User: The target is an Apea-like HEPN domain-containing protein from Eubacteriales.

Target sequence: MESASRIGCMANRYARIAMLHYADAKMQAETIYHTADYDEMSILEDKLEEHCIIVVVFSAMALESYFNDYLADKMGDKFYYENFDMIRPTAKMQFIAKFIFHVKLDKGQHLYHSVDKLFKLRNQYVHNKSKDATKYGMTEEQLEKRKDVESDFEAWSIHLKNNIKKEMEKAEEAVRALCKTVKWIDQMDKNSYAMFWVLGAGGYAHYNEEERRKICQVQKEFGIPVIKEVSEKNAF

Starting binder sequence: MEEQIEELEELLEEMEEIMDEIKEGDDDDSDDLKEELDELANEFWEILMDAIDNTDDEEIYEQLQELFRQFIKIFLKAND

Co-folded model of the target and the binder:
């Protein structure tokens, strides 16, 4: 009853932004793996890193937006937003588990860890703190080794591809944490329709063919049901 | 409604006492204390949501908000 009239939740929009940038990052990674051009690889790595940051940040924003909407629906909008919406997202998740679902979700569980890791990484990007390399333990030897890698194409290429794999793992883990958590809420509360509301492909009519293909590809990769003809205007 | 607020205040006091016992005790007794804390927290939540649903008085509403903020501090410490 109370969930049937929710408006203004940005979770689906944030999730789709994450999905589109994840698809772009994945395509760029494939191109990097098959190119031998220094300048092309450097440009694509830069763009891929930007995409992966966006994936992490928007996956986290999608999940927290939905935690807020879900809890506000259960507690009443006024009471929730006046008292609770400022606490950390992992605490919101634990609160949902204990008081709404009546299950234990301790810090040792994989789902909790995935969400905690997502929000810690989001915070690192949002609250970026630069460091002096020599102050934080880079020896003269380490700096010289770094220079050697940068001057040898084969060594540089291996290093770059390893960095790309690391960035793609962060992006993949972010999307997976979002999808698994939304699926968990959907399974625990069938009236939420959480998979549809957050991860649904609603509004295909609002995307061009390439964008729809990208979203569909990501949904298939993460096991999200493809829902025919779910309109974007119905989701918002 | 004054009875519900008084009951919520008593529950908070009991939860604070259990939190102090967990802090001072060794790990041997903490499982029983944590279970008791969970039971008190569930009772607090049920009474609070009922009180919020049944109040029209802004002063009572503000008292419920303050009690909830105290409860959240305990919840955050217990799940830390």
């Amino acid at each position: 009853m109370e969930s049937a009239s929710r408006i203004g939740c940005m979770a689906n929009r944030y999730a789709r932004i994450a999905m589109l940038h994840y698809a772009d990052a994945k395509m760029q990674a494939e191109t990097i793996y098959h190119t031998a051009d220094y300048d092309e690889m450097s440009i694509l790595e830069d763009k891929l890193e930007e995409h992966c940051i966006i994936v992490v940040v928007f996956s986290a924003m999608a999940l927290e937006s939905y935690f807020n909407d879900y809890l506000a629906d259960k507690m009443g909008d006024k009471f929730y937003y006046e008292n609770f919406d400022m606490i950390r997202p992992t605490a919101k998740m634990q609160f949902i588990a204990k008081f709404i679902f009546h299950v234990k979700l301790d810090k040792g569980q994989h789902l909790y860890h995935s969400v905690d890791k997502l929000f810690k990484l989001r915070n690192q990007y949002v609250h970026n703190k630069s460091k002096d390399a020599t102050k934080y333990g880079m020896t003269e030897e380490q700096l010289e080794k770094r220079k050697d890698v940068e001057s040898d194409f084969e060594a540089w290429s291996i290093h770059l591809k390893n960095n790309i794999k690391k960035e793609m793992e962060k992006a993949e883990e972010a999307v997976r944490a979002l999808c698994k958590t939304v699926k968990w809420i959907d399974q625990m509360d069938k009236n939420s329709y959480a998979m549809f509301w957050v991860l649904g492909a609603g509004g295909y009519a609002h995307y061009n063919e390439e964008e729809r293909r990208k979203i569909c590809q990501v949904q298939k990769e993460f096991g999200i049901p493809v829902i025919k003809e779910v309109s974007e205007k119905n989701a918002f | 409604m004054e009875e519900q607020i008084e009951e919520l205040e008593e529950l908070l006091e009991e939860m604070e006492e259990i939190m102090d016992e967990i802090k001072e005790g060794d790990d041997d007794d903490s499982d029983d204390l944590k279970e008791e804390l969970d039971e008190l927290a569930n009772e607090f939540w049920e009474i609070l949501m009922d009180a919020i649903d049944n109040t029209d008085d802004e002063e009572i509403y503000e008292q419920l908000q303050e009690l909830f903020r105290q409860f959240i501090k305990i919840f955050l410490k217990a799940n830390d």

All structures and changes in binding discussed here are computed predictions, not measurements.

The first design carries I5V, in the binder's first helix, where I5 has no lasting contact with the target. What happens?

Model: Computed binding is essentially unchanged. V5 makes no lasting contact either, so shortening this side chain by one carbon probably matters little to the interface. The starting binder remains the best design so far.

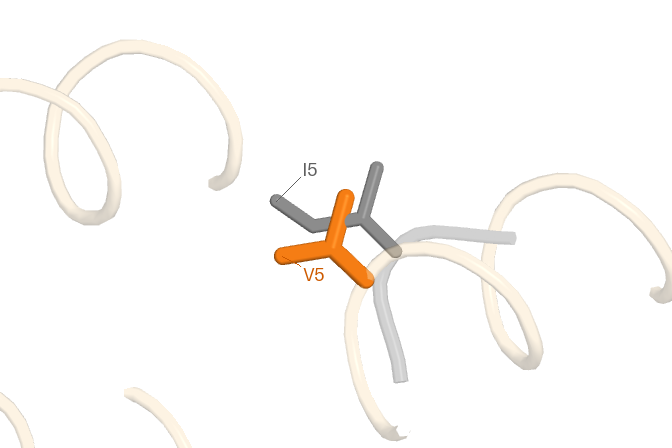
I5V, with no target residue near enough to draw; in the close-ups the old side chain is gray, the new one orange and target residues blue. Throughout, dashed lines are the polar contacts of just the one model drawn; the text goes by what most predictions agree on, which may be fewer bonds.

User: What about F75V? The binder's F75, in its third helix, lies against the target's Q94, F95 and F99.

Model: This mutation is predicted to diminish binding. V75 keeps contact only with the target's F99, and the binder settles into a different pose. Valine is probably too short to span the surface the ring covers, so F75 stays.

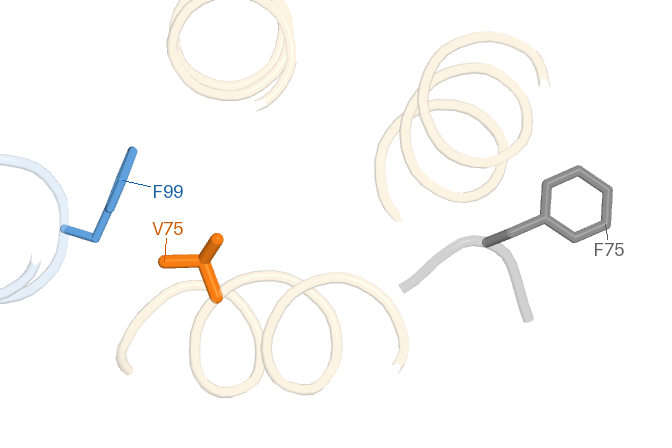
F75V beside the target's F99, with the old binder superimposed on the new pose.

User: In the binder's second helix, N42 only grazes the target's K98 and F99. How does N42F fare?

Model: Computed binding holds about level. The new ring rests against the target's H102 instead of K98 or F99. That exchange seems to bring no net benefit, and the mutation is not kept.

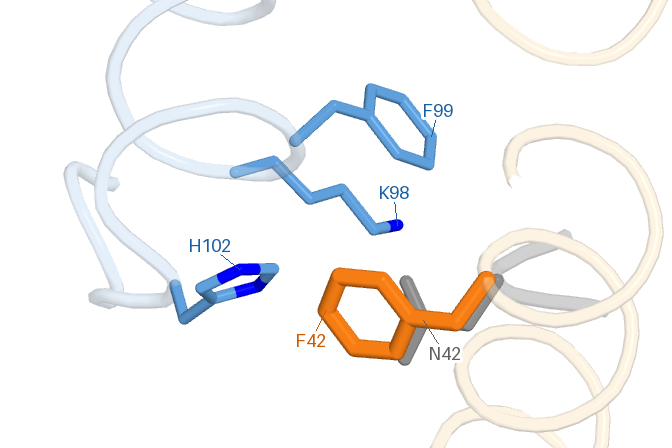
N42F with the target's K98, F99 and H102.

User: One turn along that helix, W45 touches the target's M75, F95 and F99. What does W45Y do?

Model: It is predicted to boost binding, and this becomes the best design so far. Y45 still meets the target's F95 and F99 but gives up M75. The contacts alone do not explain the gain. Possibly the smaller ring fits more easily against the two phenylalanines while preserving aromatic packing.

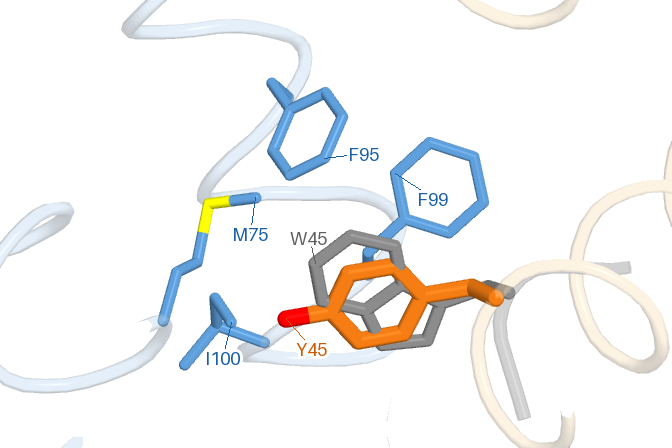
W45Y with the target's M75, F95, F99 and I100.

User: With Y45 in place, the next design adds Y61H in the third helix. The binder's Y61 leans on the target's K78 and F79 and hydrogen-bonds to the backbone of F79. What is the result?

Model: Computed binding goes down, so Y61 stays. H61 only brushes the target's F79, and the hydrogen bond is gone. Elsewhere, the binder's E58 gains a salt bridge to the target's K78, and the binder's R69 takes over from Q65 in packing against the target's N83. These shifts apparently cannot make up for tyrosine's reach and its hydroxyl group.

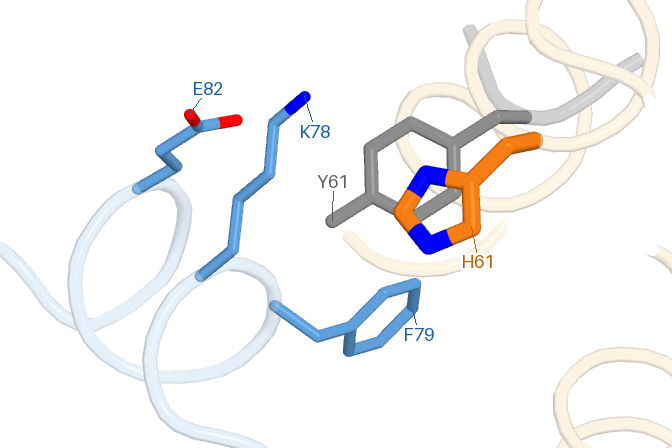
Y61H with the target's K78, F79 and E82.

User: The binder's I72, also in the third helix, sits against the target's F84 and F95. What comes of I72A?

Model: The prediction shows little change in binding. A72 still touches the target's F84 but no longer reaches F95. The binder's Y45, F68 and F75 also contact F95, which may be why the loss is tolerated. The best design so far keeps I72.

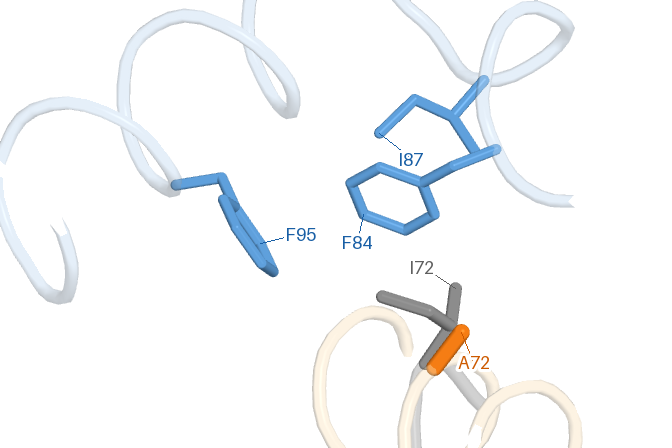
I72A with the target's F84, I87 and F95.

User: Back at the binder's N42, with its faint contact to the target's K98 and F99, what does N42Q do?

Model: Computed binding stays about where it was. The longer amide reaches the target's F99 and hydrogen-bonds to H102. A hydrogen bond has to repay the cost of taking its polar groups away from water, which may be why these new contacts yield no clear gain. N42Q is set aside.

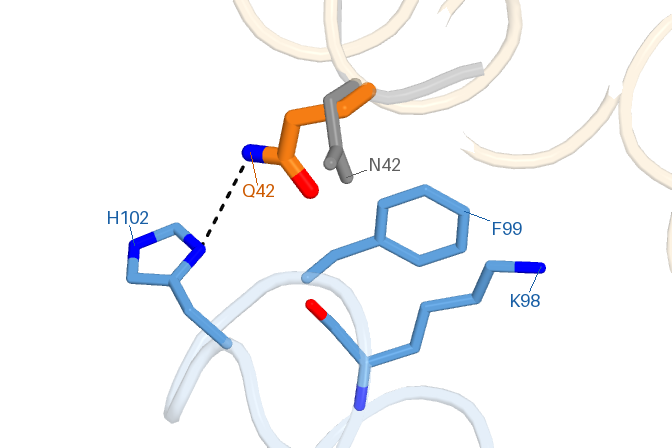
N42Q with the target's K98, F99 and H102.

User: Near the end of the binder's third helix, L76 contacts I87 in a target loop. How about L76F?

Model: L76F is predicted to diminish binding and is dropped. The ring touches the target's F84 and A91 as well as I87, and the binder's N42 gains a hydrogen bond to the target's K98. The added contacts do not account for a decline, though a large, rigid ring may fit this spot less comfortably than leucine.

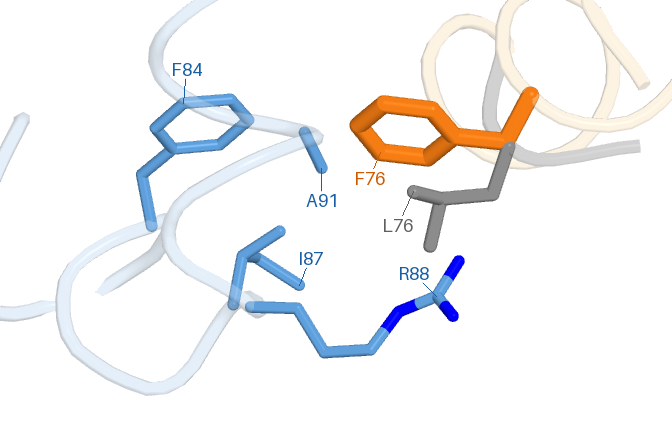
L76F with the target's F84, I87, R88 and A91.

User: The binder's Q65, in the third helix, lies along the target's F79 and N83 and hydrogen-bonds to E82. What happens with Q65T?

Model: There is no clear shift in computed binding. The shorter T65 retains only the target's N83, while the binder's Y61 picks up a hydrogen bond to the target's E82. That may offset the one lost from glutamine. Q65 stays in the best design so far.

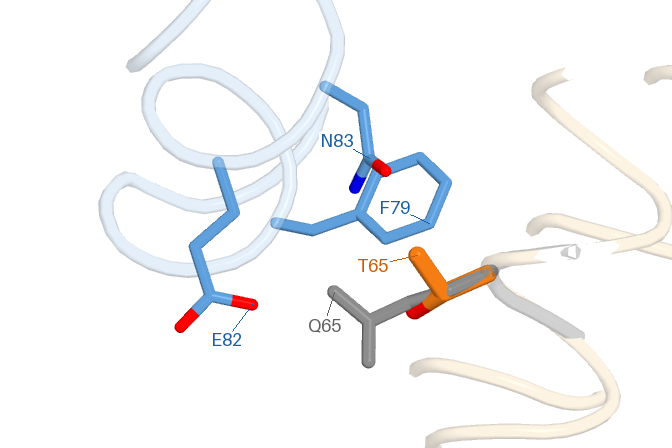
Q65T with the target's F79, E82 and N83.

User: Next is L48P, in the binder's second helix, where L48 rests against the target's F79. How does that turn out?

Model: Computed binding goes down, and L48 is retained. P48 has no lasting target contact. The binder's M49 now meets the target's F79, while the binder's F68 loses touch with the target's N83. Proline lacks the backbone NH that a helix uses for hydrogen bonding, so the cost may come from a disturbed helix as well as from the missing leucine.

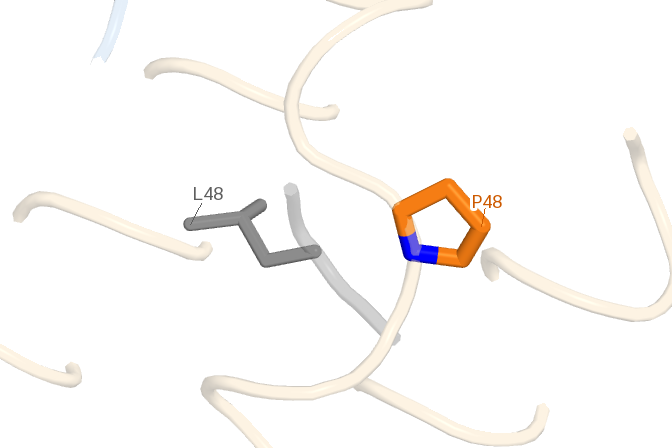
L48P, with the old binder superimposed on the new pose and no target residue near enough to draw.

User: In the third helix, the binder's F71 touches only the target's F99. What is the effect of F71I?

Model: It is predicted to diminish binding sharply, so F71 stays. I71 makes no lasting contact with the target. The binder's D38 gains a backbone hydrogen bond with the target's K98, and the binder's F75 also meets K98, but these evidently do not compensate. Isoleucine is hydrophobic too, so the ring's reach and flat shape are probably what count beside F99.

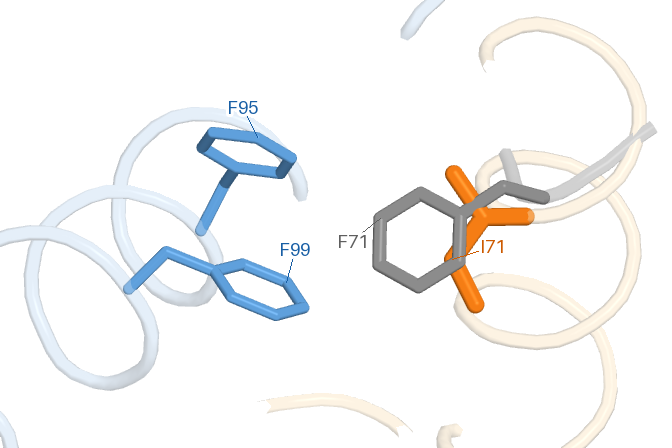
F71I with the target's F95 and F99.

User: Returning to the binder's L76 and its contact with the target's I87, what does L76K do?

Model: Computed binding goes down, and the mutation is discarded. K76 hardly reaches the target's I87, and a charged, flexible side chain is a poor partner for a hydrophobic one. Taken with L76F, this suggests that the position favors leucine's moderate size and nonpolar character.

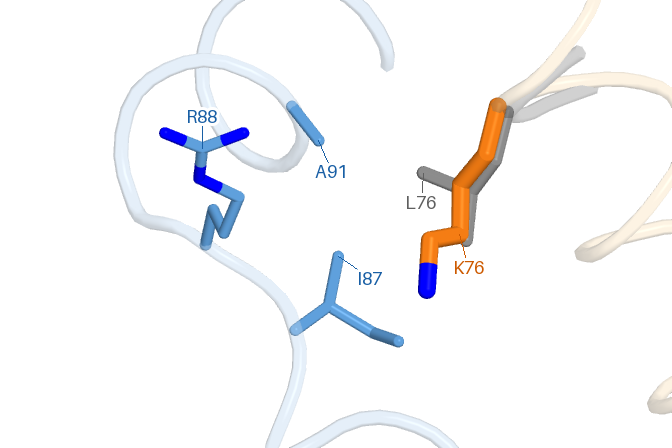
L76K with the target's I87, R88 and A91.

User: The binder's R69, in the third helix, hydrogen-bonds to the target's N83. What about R69K?

Model: Binding is predicted to stay much the same, so R69 remains. K69 keeps the positive charge but only skims the target's N83. The binder's Y61 gains a hydrogen bond to the target's E82, and the binder's F68 loses contact with the target's F95. The arginine's hydrogen bond appears dispensable, or else is balanced by these shifts.

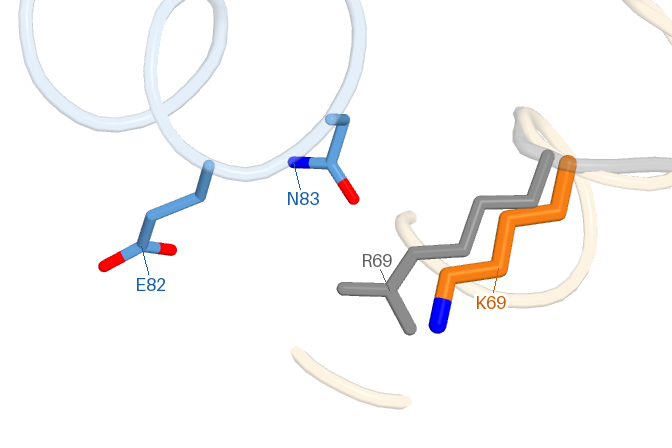
R69K with the target's E82 and N83.

User: The next design has N42I, replacing the binder asparagine that lightly touches the target's K98 and F99. How does it do?

Model: Computed binding goes up, making the binder with Y45 and I42 the best design so far. I42 packs against the target's F99. Phenylalanine here lies against H102 instead, and glutamine reaches F99 with a polar side chain. The likely advantage of isoleucine is that it puts a compact, wholly nonpolar surface against that ring.

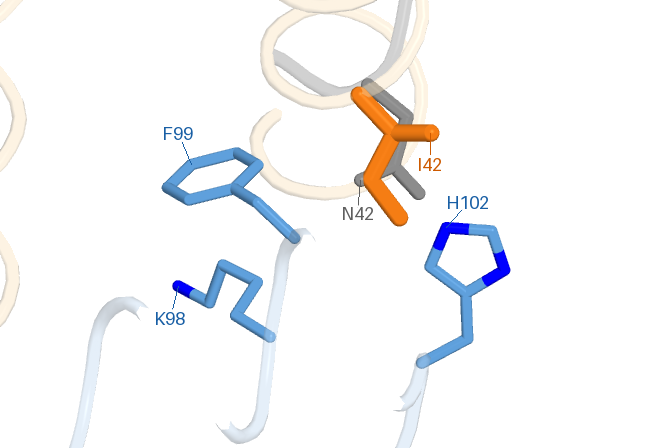
N42I with the target's K98, F99 and H102.

User: Next door in that design, the binder's A41 also touches the target's F99. What follows from A41H?

Model: The mutation is predicted to diminish binding, and A41 is kept. H41 still meets the target's F99, and it both contacts and hydrogen-bonds to K98. The contacts give no obvious reason for the decline. A larger, polar ring may crowd a spot where alanine's methyl group fits easily.

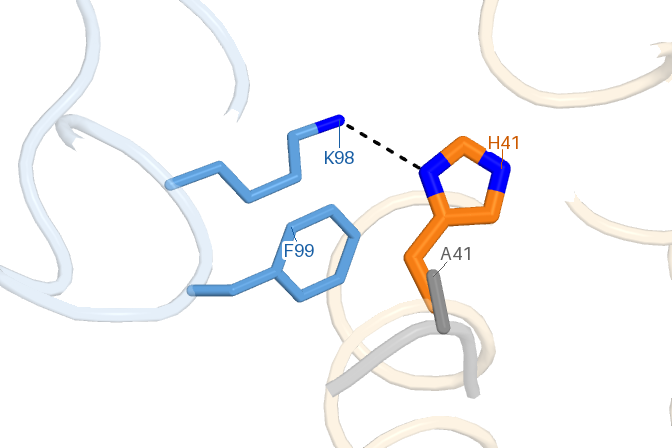
A41H with the target's K98 and F99.

User: In the best design so far, the binder's Y61 lies against the target's K78 and F79 and hydrogen-bonds to both E82 and the F79 backbone. What does Y61F do?

Model: Computed binding goes down, so tyrosine stays. F61 preserves the packing with the target's K78 and F79 but forms neither hydrogen bond. Since the two side chains differ only by a hydroxyl, that group very likely contributes. This fits Y61H, which also loses the bond to the target's backbone.

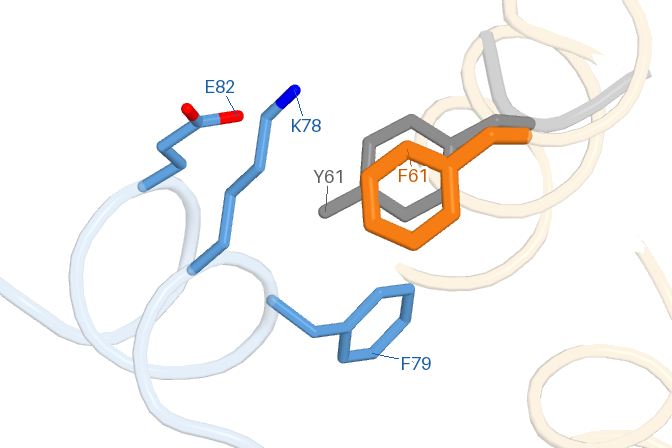
Y61F with the target's K78, F79 and E82.

User: The binder's F68, in the third helix, contacts the target's M75, F79, N83, F84 and F95. How does F68L compare?

Model: Computed binding goes down steeply, and F68 is retained. L68 keeps those partners except the target's F95. The binder's M49 gains contact with the target's F79, and the binder's F71 with F95. Meanwhile the binder's I72 trades the target's F95 for N83, and the binder's Q65 stops packing against N83. This reshuffling suggests that leucine underfills a largely aromatic pocket and unsettles its neighbors.

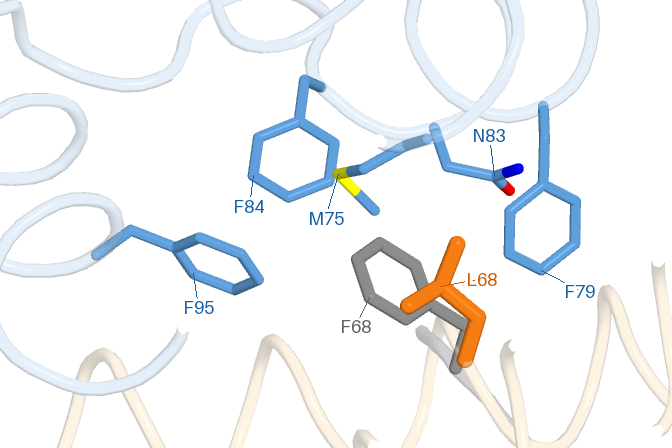
F68L with the target's M75, F79, N83, F84 and F95.

User: And I72V, where the binder's isoleucine touches the target's F84 and F95?

Model: Predicted binding is about the same, and the mutation is not adopted. Like alanine, V72 keeps the target's F84 and lets go of F95. Both results suggest that a smaller nonpolar side chain is enough here.

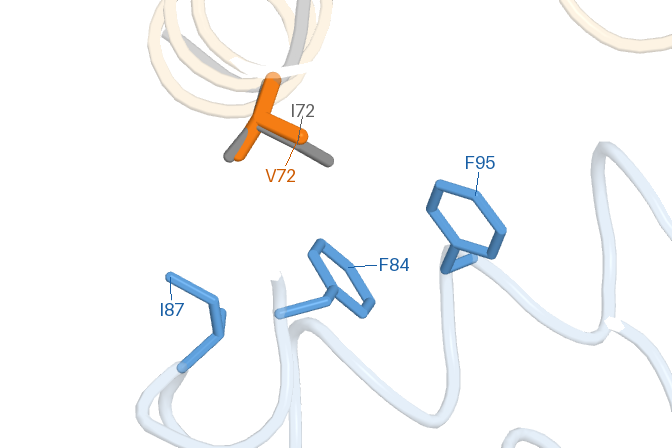
I72V with the target's F84, I87 and F95.

User: Which design is best overall?

Model: It is the starting binder with W45Y and N42I. Together they are predicted to boost binding greatly over the start, and the interface is modelled with confidence. In this model the binder's Y45 touches the target's I100 as well as F95 and F99.

Final binder sequence: MEEQIEELEELLEEMEEIMDEIKEGDDDDSDDLKEELDELAIEFYEILMDAIDNTDDEEIYEQLQELFRQFIKIFLKAND

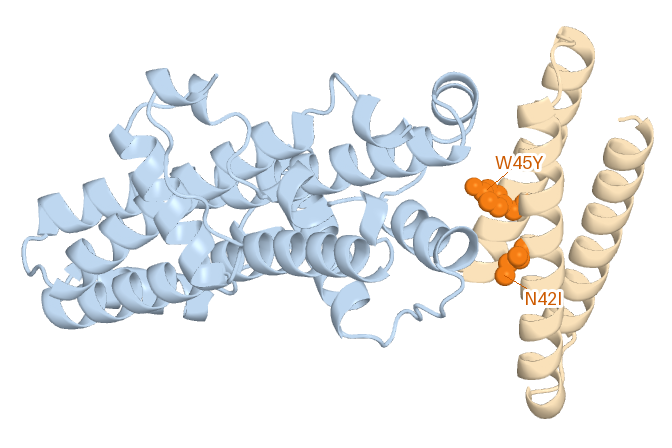
The whole final complex, with the target pale blue, the binder pale orange and the side chains that differ from the start as orange spheres.

User: What does this target want from a binder?

Model: The predictions favor covering the target's hydrophobic surface of M75, F79, F84, F95 and F99 with well-fitted side chains from the binder's second and third helices. Phenylalanines at binder positions 68 and 71 appear to matter most, followed by the one at 75, and the smaller aliphatic replacement tried at each lowers computed binding.

Around the target's F99, the predictions favor a small alanine at binder position 41, isoleucine at 42 and tyrosine over tryptophan at 45. They favor leucine at binder positions 48 and 76, against the target's F79 and I87 respectively. At binder position 61 they favor tyrosine, whose hydroxyl can bond to the target's E82 and F79 backbone. Binder positions 65, 69 and 72 tolerate the smaller residues tried, as does position 5, away from the interface.

The predictions argue against proline at binder position 48, histidine at 41, lysine or phenylalanine at 76, and losing the hydroxyl at 61. Extra contacts alone do not reliably raise computed binding, and what seems to count is a side chain whose size and polarity match its spot.